Fitting a two-helix minibinder to a Ligilactobacillus NUDIX protein

The surface our binder covers is a helical patch, edged by loops, on a NUDIX domain-containing protein from Ligilactobacillus. It sets two aromatic side chains among lysines, arginines and glutamates. The binder is a 91-residue minibinder that lays both its helices across this patch.

The target sequence is: MIVKVSALIVYDNKILGVLKKKHQSFWILPGGKVRNNEKLKSALYRELWEELEIVKRNVKSMKYLMDFSTSSQFSKDELLTKLFKVVLYDNNKINPSHEILKYSWIDVNTANQRNDIATGFSDIVIPMVKEKKIL

The starting binder is: NKELEEMIEEVQDLIDALKDFLNPIFDILQDLQEIKDKLQDGPNGKSKENKELVEEIQEIEYKLDDISIEVKKVIKKLYKIKDKLEEELAQ

Backbone model:
């Protein structure tokens, strides 16, 4: 069981997606694996700092939303994602860094017409956001 | 060139050490947030004393953010040095 934290960063009916430099086929949510004995929110602050240069003063809120599981096609490992809703004070202070090539604001109303959004994001998070009107 | 390869590895080790140096800062930032939440959500949350403590904690958080920003700048410069060494190795 691999545990990850992911950020649902919301702004203007859109969700922040990122492309990794080494896996540019699909947009994913920002986040990463939780380290041993690491608090979930500490892991998410670390990943947002590392991937997008988002620092604590720019985070207005970070609130747990839900867990969801997906299966790895390669290793058969289950991936448990701890999803947090994140609101920023300044949505223009986002700078891709580390393994991230670029980011984009993905419109939830047109996202289901795309084939370049990773599973989990496309088949769990986006439908949940549209159904529950979480933005 | 073995000497260049060793220098490239040494630069990467420095980058990794700087990233590890910041791990406690992210834990401290989360702990400070929990303390602010308790001060604000408790029975004395609107008192002058608690508001002043929250402001003092925010100042500490800003300084920790500034440290993480400056360390990221150093890491970026080390990556540039590593890239130049890799370019020399490829010649």
């Amino acid at each position: 069981m691999i545990v990850k934290v992911s950020a649902l960063i919301v702004y203007d009916n859109k969700i922040l997606g990122v492309l990794k430099k080494k896996h540019q086929s699909f947009w994913i949510l920002p986040g990463g694996k939780v380290r041993n004995n690491e608090k979930l929110k500490s892991a998410l602050y670390r990943e947002l700092w590392e991937e997008l240069e988002i620092v604590k003063r720019n985070v207005k809120s970070m609130k747990y939303l839900m867990d969801f599981s997906t299966s790895s096609q390669f290793s058969k490992d289950e991936l448990l994602t701890k999803l947090f809703k994140v609101v920023l004070y300044d949505n223009n202070k986002i700078n891709p860094s580390h393994e991230i090539l670029k980011y984009s604001w993905i419109d939830v109303n047109t996202a289901n017409q795309r084939n370049d959004i990773a599973t989990g994001f496309s088949d769990i998070v986006i439908p949940m956001v549209k159904e529950k009107k979480i933005l | 060139n073995k000497e260049l390869e060793e220098m490239i590895e040494e630069v990467q080790d420095l980058i990794d050490a700087l990233k590890d140096f910041l791990n406690p800062i992210f834990d401290i930032l989360q702990d400070l947030q929990e303390i602010k939440d308790k001060l604000q959500d408790g029975p004395n949350g609107k008192s002058k004393e608690n508001k002043e403590l929250v402001e003092e904690i925010q100042e500490i958080e800003y300084k920790l953010d500034d440290i993480s920003i400056e360390v990221k700048k150093v890491i970026k410069k080390l990556y540039k040095i590593k890239d130049k060494l890799e370019e020399e190795l490829a010649q």

All structures and binding effects here are computed by a prediction model, not measured in a laboratory.

At the start, the binder's first helix runs past the target's R35, K39 and S42, and rests F26 against the target's Y45, R46 and W49. Its second helix reaches from the target's K56 and R57, past W49, to E53. Every replacement is in the binder, and each mutant is made from the running best and compared with it.

We begin with D27->Q, which is expected to help. In the first helix, aspartate made a hydrogen bond to the target's S42. The longer, neutral glutamine lies against the target's K39 and keeps a backbone hydrogen bond with S42. The binder's Q30 also gains contact with K39 and bonds to the target backbone at K41 and S42, suggesting that this whole turn sits more snugly. Q27 enters the running best.

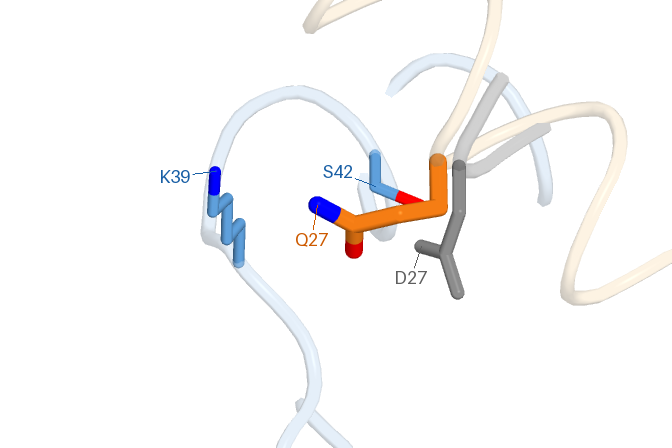
D27->Q beside the target's K39 and S42, with the old side chain gray, the new one orange and target residues blue. Here and below, any dashes link polar atoms that lie close in one sampled model; the text follows the consensus of the predictions, so the two can differ.

Q27->N + I69->N is expected to hurt badly. The model can no longer place the binder reliably, so there are no new contacts to read. Asparagine shortens the side chain that reached the target's K39, and in the second helix it puts a polar group where isoleucine touched the target's V55. Either could be responsible, and neither is kept.

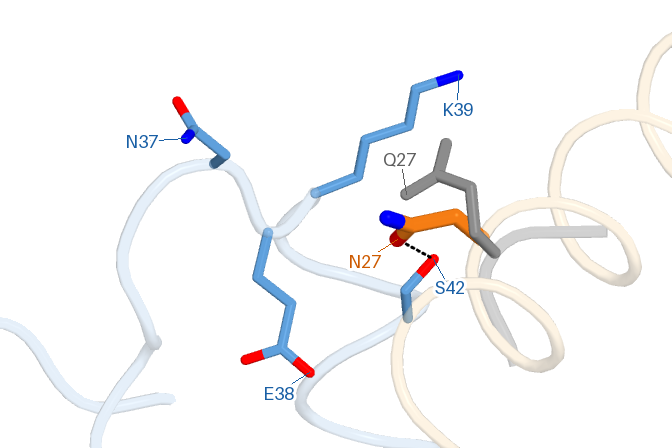
Q27->N with the target's N37, E38, K39 and S42.

With Q27->P + Q30->D, the expectation is that the pair helps. Proline simply rests against the target's S42. D30, now negatively charged, forms a salt bridge with the target's K39, bonds to both the side chain and backbone of S42, and touches Y45. The binder's E34 also pairs with K39, although its K19 and D20 lose salt bridges. An acid suits this lysine-rich corner, but we cannot divide the credit between the replacements. Both are carried forward.

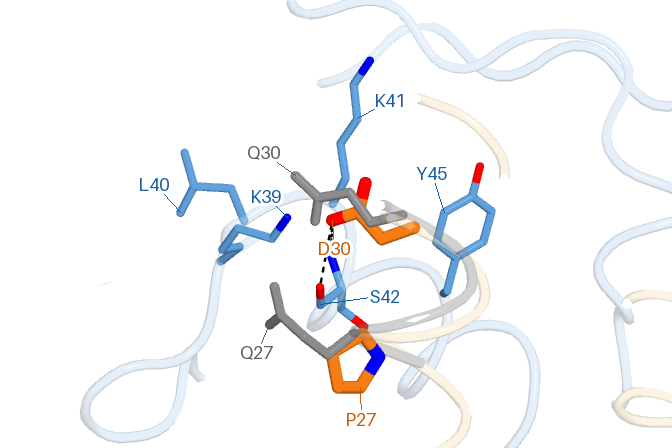
Q27->P + Q30->D along the target's K39 to S42 and Y45.

Y62->M is expected to make little difference. In the second helix, tyrosine lay against the target's R57 and shared a backbone hydrogen bond with it. Methionine keeps only the side-by-side contact, so the aromatic ring appears dispensable. The running best stays as it is.

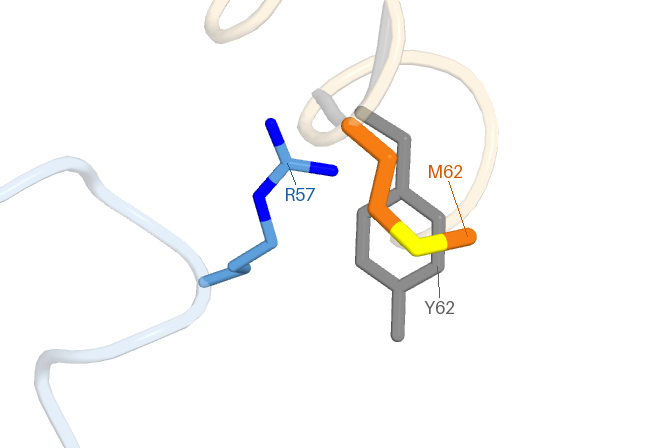
Y62->M next to the target's R57.

Now take D30->E + D65->Y, which is expected to hurt severely. No trustworthy complex emerges. The binder's D65 had bonded to the target backbone at K56 and R57 and paired with the charge of R57, a job for which a bulky, neutral tyrosine seems ill suited. Lengthening D30 may also spoil its fit to the target's S42. Both aspartates stay.

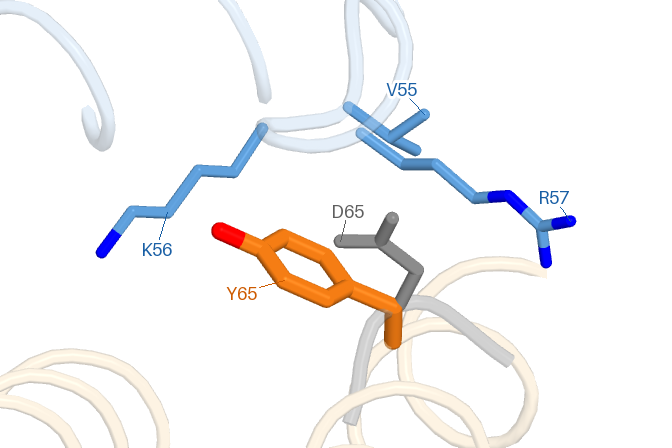
D65->Y facing the target's V55, K56 and R57.

S68->V is expected to hurt. This second-helix serine touched the target's W49 and hydrogen-bonded to it. Valine keeps the touch but has no hydroxyl. The binder's L22 also loses contact with W49, and its K72 loses bonds to the target backbone. The spread of these losses suggests that a branched side chain crowds a close approach to the tryptophan. We set it aside.

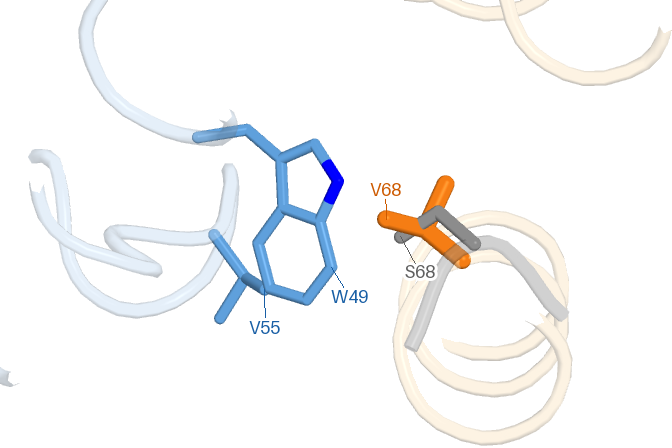
S68->V near the target's W49 and V55.

For L29->N + S68->E, the model expects the pair to hurt a great deal, and its placement of the binder becomes uncertain. The first helix's L29 lay along the target's K56, whose hydrocarbon stem is a reasonable partner for leucine. The mutant makes that spot polar while putting a larger, charged group beside the target's W49. Both are plausible causes, and the running best stands.

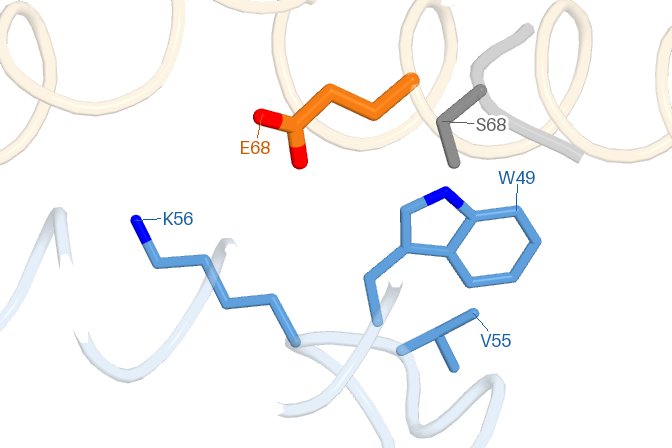
S68->E among the target's W49, V55 and K56.

L29->Q + D65->Q is expected to hurt heavily, and gives no dependable binding arrangement. Both binder positions touched the target's K56. Glutamine makes position 29 polar, and at position 65 it removes the charge that paired with the target's R57. Their separate costs are unknown, and we keep L29 and D65.

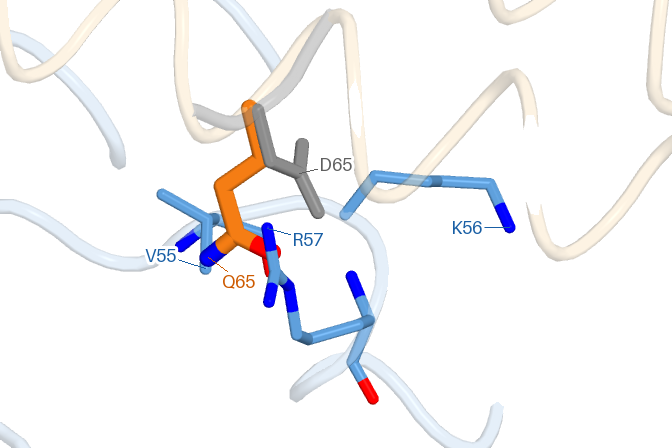
D65->Q, laid onto the earlier design's pose, with the target's V55, K56 and R57.

E34->D is expected to leave binding much as it was. The first helix's glutamate made a salt bridge with the target's K39, which the shorter aspartate only grazes. Perhaps that bridge matters little because the binder has other acids nearby. E34 remains.

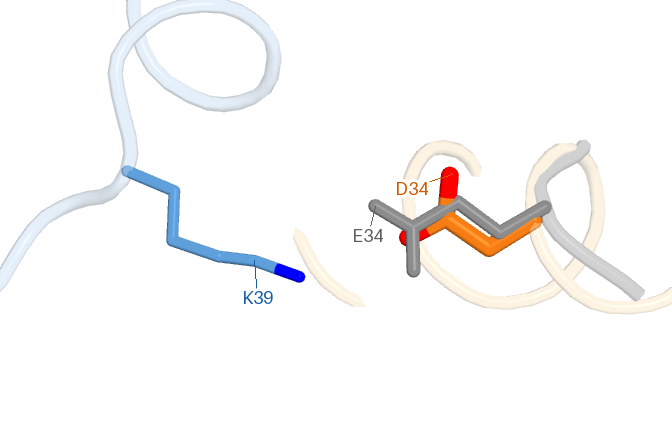
E34->D opposite the target's K39.

The mutant Q33->G + K72->H is expected to hurt greatly. The prediction fails to settle on a convincing complex. Glycine removes a first-helix side chain that bonded to the target's K56, and may loosen the helix. Histidine puts a short, stiff ring where a flexible second-helix lysine stretched along the target's W49 and E53. We cannot tell which matters more, and neither goes forward.

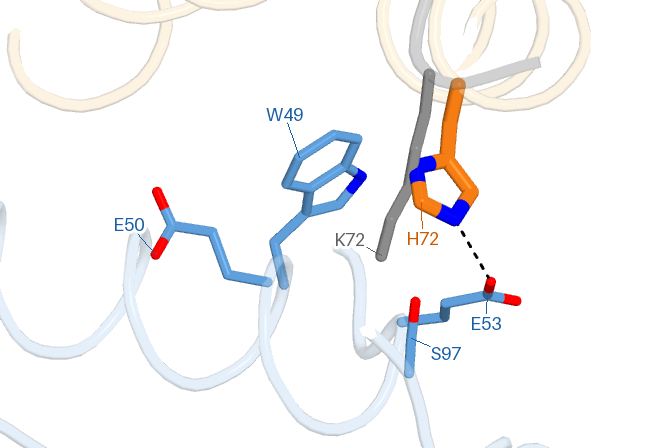
K72->H with the target's W49, E50, E53 and S97.

On its own, F26->K is expected to hurt drastically, leaving the binder without a credible position on the target. Phenylalanine had nestled among the target's Y45, R46 and W49. Lysine gives up that broad nonpolar face and brings a positive charge near an arginine. Because this is a single replacement, it points directly to F26 as an anchor, and F26 stays.

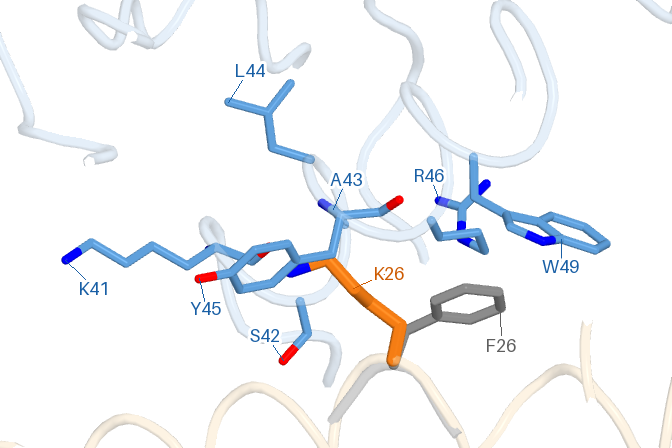
F26->K, laid onto the earlier design's pose, beside the target's stretch from K41 to R46 and its W49.

Next comes F26->V + D30->S, expected to hurt very substantially. The modelled complex is too uncertain to interpret. Valine is nonpolar but probably too small to span the target's Y45, R46 and W49, while serine lacks the charge that paired with the target's K39. The result fits a need for a large ring at position 26, without isolating it. The running best is unchanged.

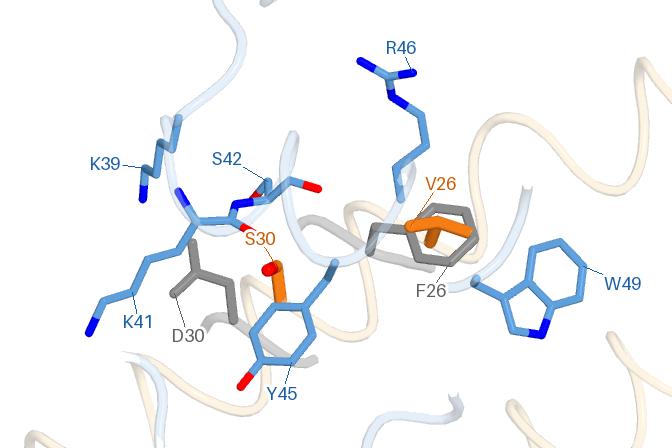
F26->V + D30->S facing the target's K39, S42, Y45, R46 and W49.

K72->M is expected to help. Lysine had made a salt bridge with the target's E53 and hydrogen bonds to S97 and the backbone of W49 and E50. Methionine gives these up, yet still lies along W49 and E53, and the binder's K19 regains its salt bridge with the target's E50. The useful part of the lysine was probably its long, flexible stem, which methionine supplies without a charge to bury. M72 joins the running best.

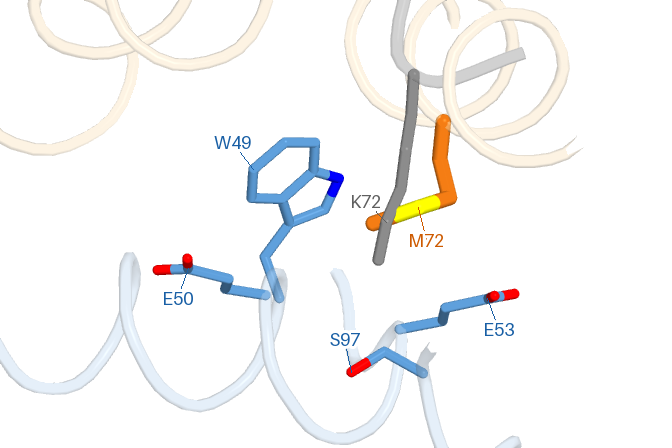
K72->M beside the target's W49, E50, E53 and S97.

We expect N23->D + Y62->T to hurt considerably. In the first helix, aspartate turns a hydrogen bond with the target's R35 into a salt bridge, but also sits near the like charge of the target's E50. Threonine keeps the backbone bond with the target's R57 and loses the side-chain contact. Charge repulsion or threonine's poor fit in helices could contribute, though the contacts hardly explain so large a drop. Neither is kept.

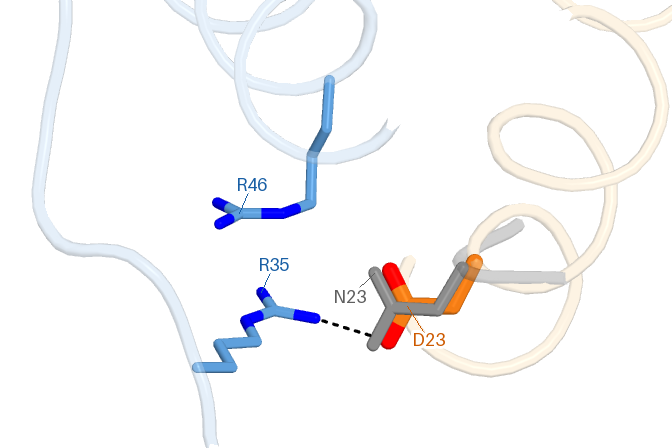
N23->D near the target's R35 and R46.

Y62->D is expected to neither help nor hurt appreciably. Aspartate keeps the backbone bond with the target's R57 and trades the ring's contact for a salt bridge. The binder's D65 and D66 already pair with that arginine, so another acid may add little. The running best retains Y62.

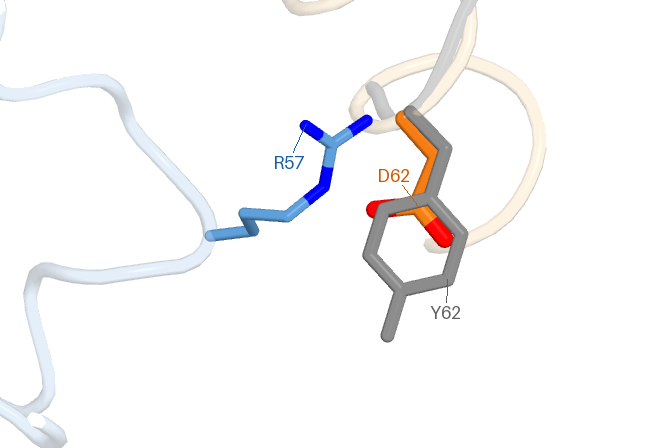
Y62->D alongside the target's R57.

Together, L22->M + S68->G are expected to help. In the first helix, methionine touches the target's W49 as leucine did. Glycine gives up serine's side-chain contact but keeps the backbone hydrogen bond with W49. The binder's V71 now reaches that tryptophan and its F26 reaches the target's S42, while its K19 lets go of E50. More room at position 68 may allow a closer fit, consistent with the valine and glutamate results, but methionine could contribute too. Both enter the running best.

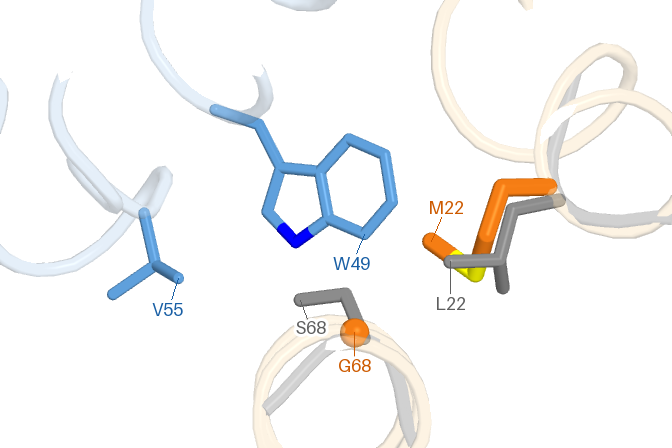
L22->M + S68->G with the target's W49 and V55.

L29->F + Y79->K is expected to hurt. Phenylalanine keeps contact with the target's K56 and adds Y45, but the neighbouring binder residue D30 loses its hydrogen bonds to the target's S42, as though the ring had nudged the helix. In the second helix, tyrosine had rested against the target's H98, which lysine scarcely reaches. Either change could explain the loss, and both are dropped.

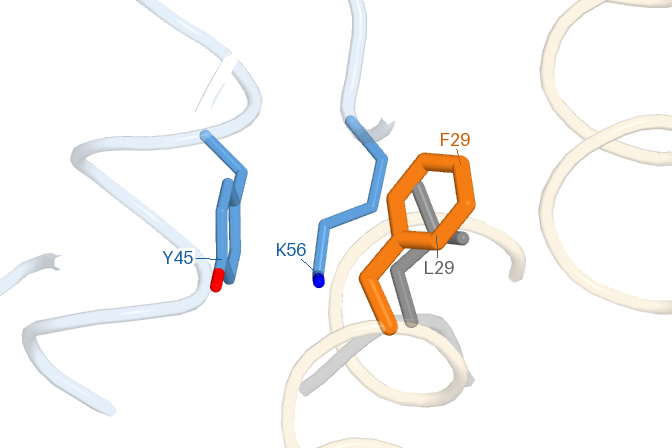
L29->F near the target's Y45 and K56.

The pair E61->P + K76->F is expected to hurt sharply. Both sit in the second helix, where E61 made a salt bridge with the target's K56 and K76 made one with the target's E53. Proline has no lasting contact with the target, and phenylalanine touches the target's S97 instead. The binder's D65 also loses its bridge to the target's R57. Lost charge pairing at both ends, perhaps with a distorted helix, is a likely explanation. Neither replacement is adopted.

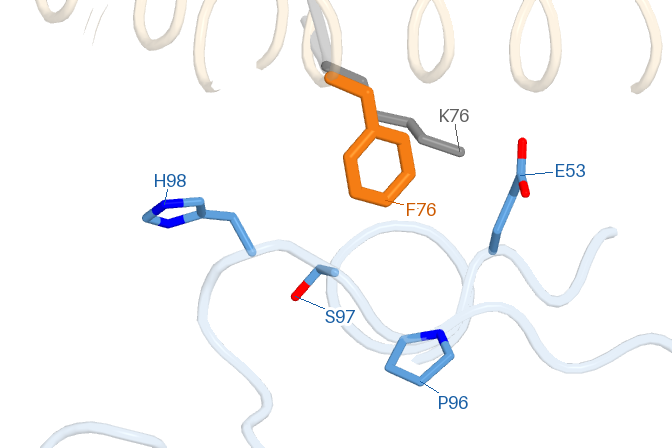
K76->F among the target's E53, P96, S97 and H98.

The best design overall therefore carries L22->M + D27->P + Q30->D + S68->G + K72->M, with position 27 having passed through glutamine. It is predicted to bind far better than the starting design, and the model is confident of its interface.

Its sequence is: NKELEEMIEEVQDLIDALKDFMNPIFPILDDLQEIKDKLQDGPNGKSKENKELVEEIQEIEYKLDDIGIEVMKVIKKLYKIKDKLEEELAQ

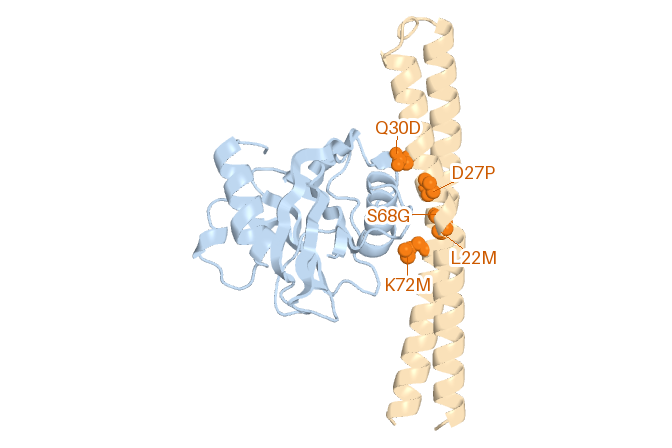
The whole final complex, with the target pale blue, the binder pale orange and side chains that differ from the start as orange spheres.

So what does this target want? The predictions favor a nonpolar cover around its W49. The best-supported pieces are the large ring of binder F26, which also meets the target's Y45 and R46, and a flexible, uncharged methionine at binder position 72. The binder's M22, V71 and I75 complete the cover, and position 68 appears to need a very small residue.

Around that centre, the predictions favor complementary polar groups. Binder D30 bonds to the target's S42, with P27 alongside and D31 and E34 facing the target's K39. Binder L29, Q33 and E61 hold the target's K56, D65 engages R57 and the adjoining backbone, and K76 pairs with the target's E53. Much of this evidence comes from double mutants, so it supports these groups more firmly than any one member.

The predictions argue against lysine or a small side chain at binder position 26, bulk at 68, polar residues at 29, and giving up the acid at 65. Position 62 accepts methionine or aspartate, and position 34 a shorter acid, without gain. Nor do they reward salt bridges for their own sake: here, a close nonpolar fit around the target's tryptophan can be worth surrendering one.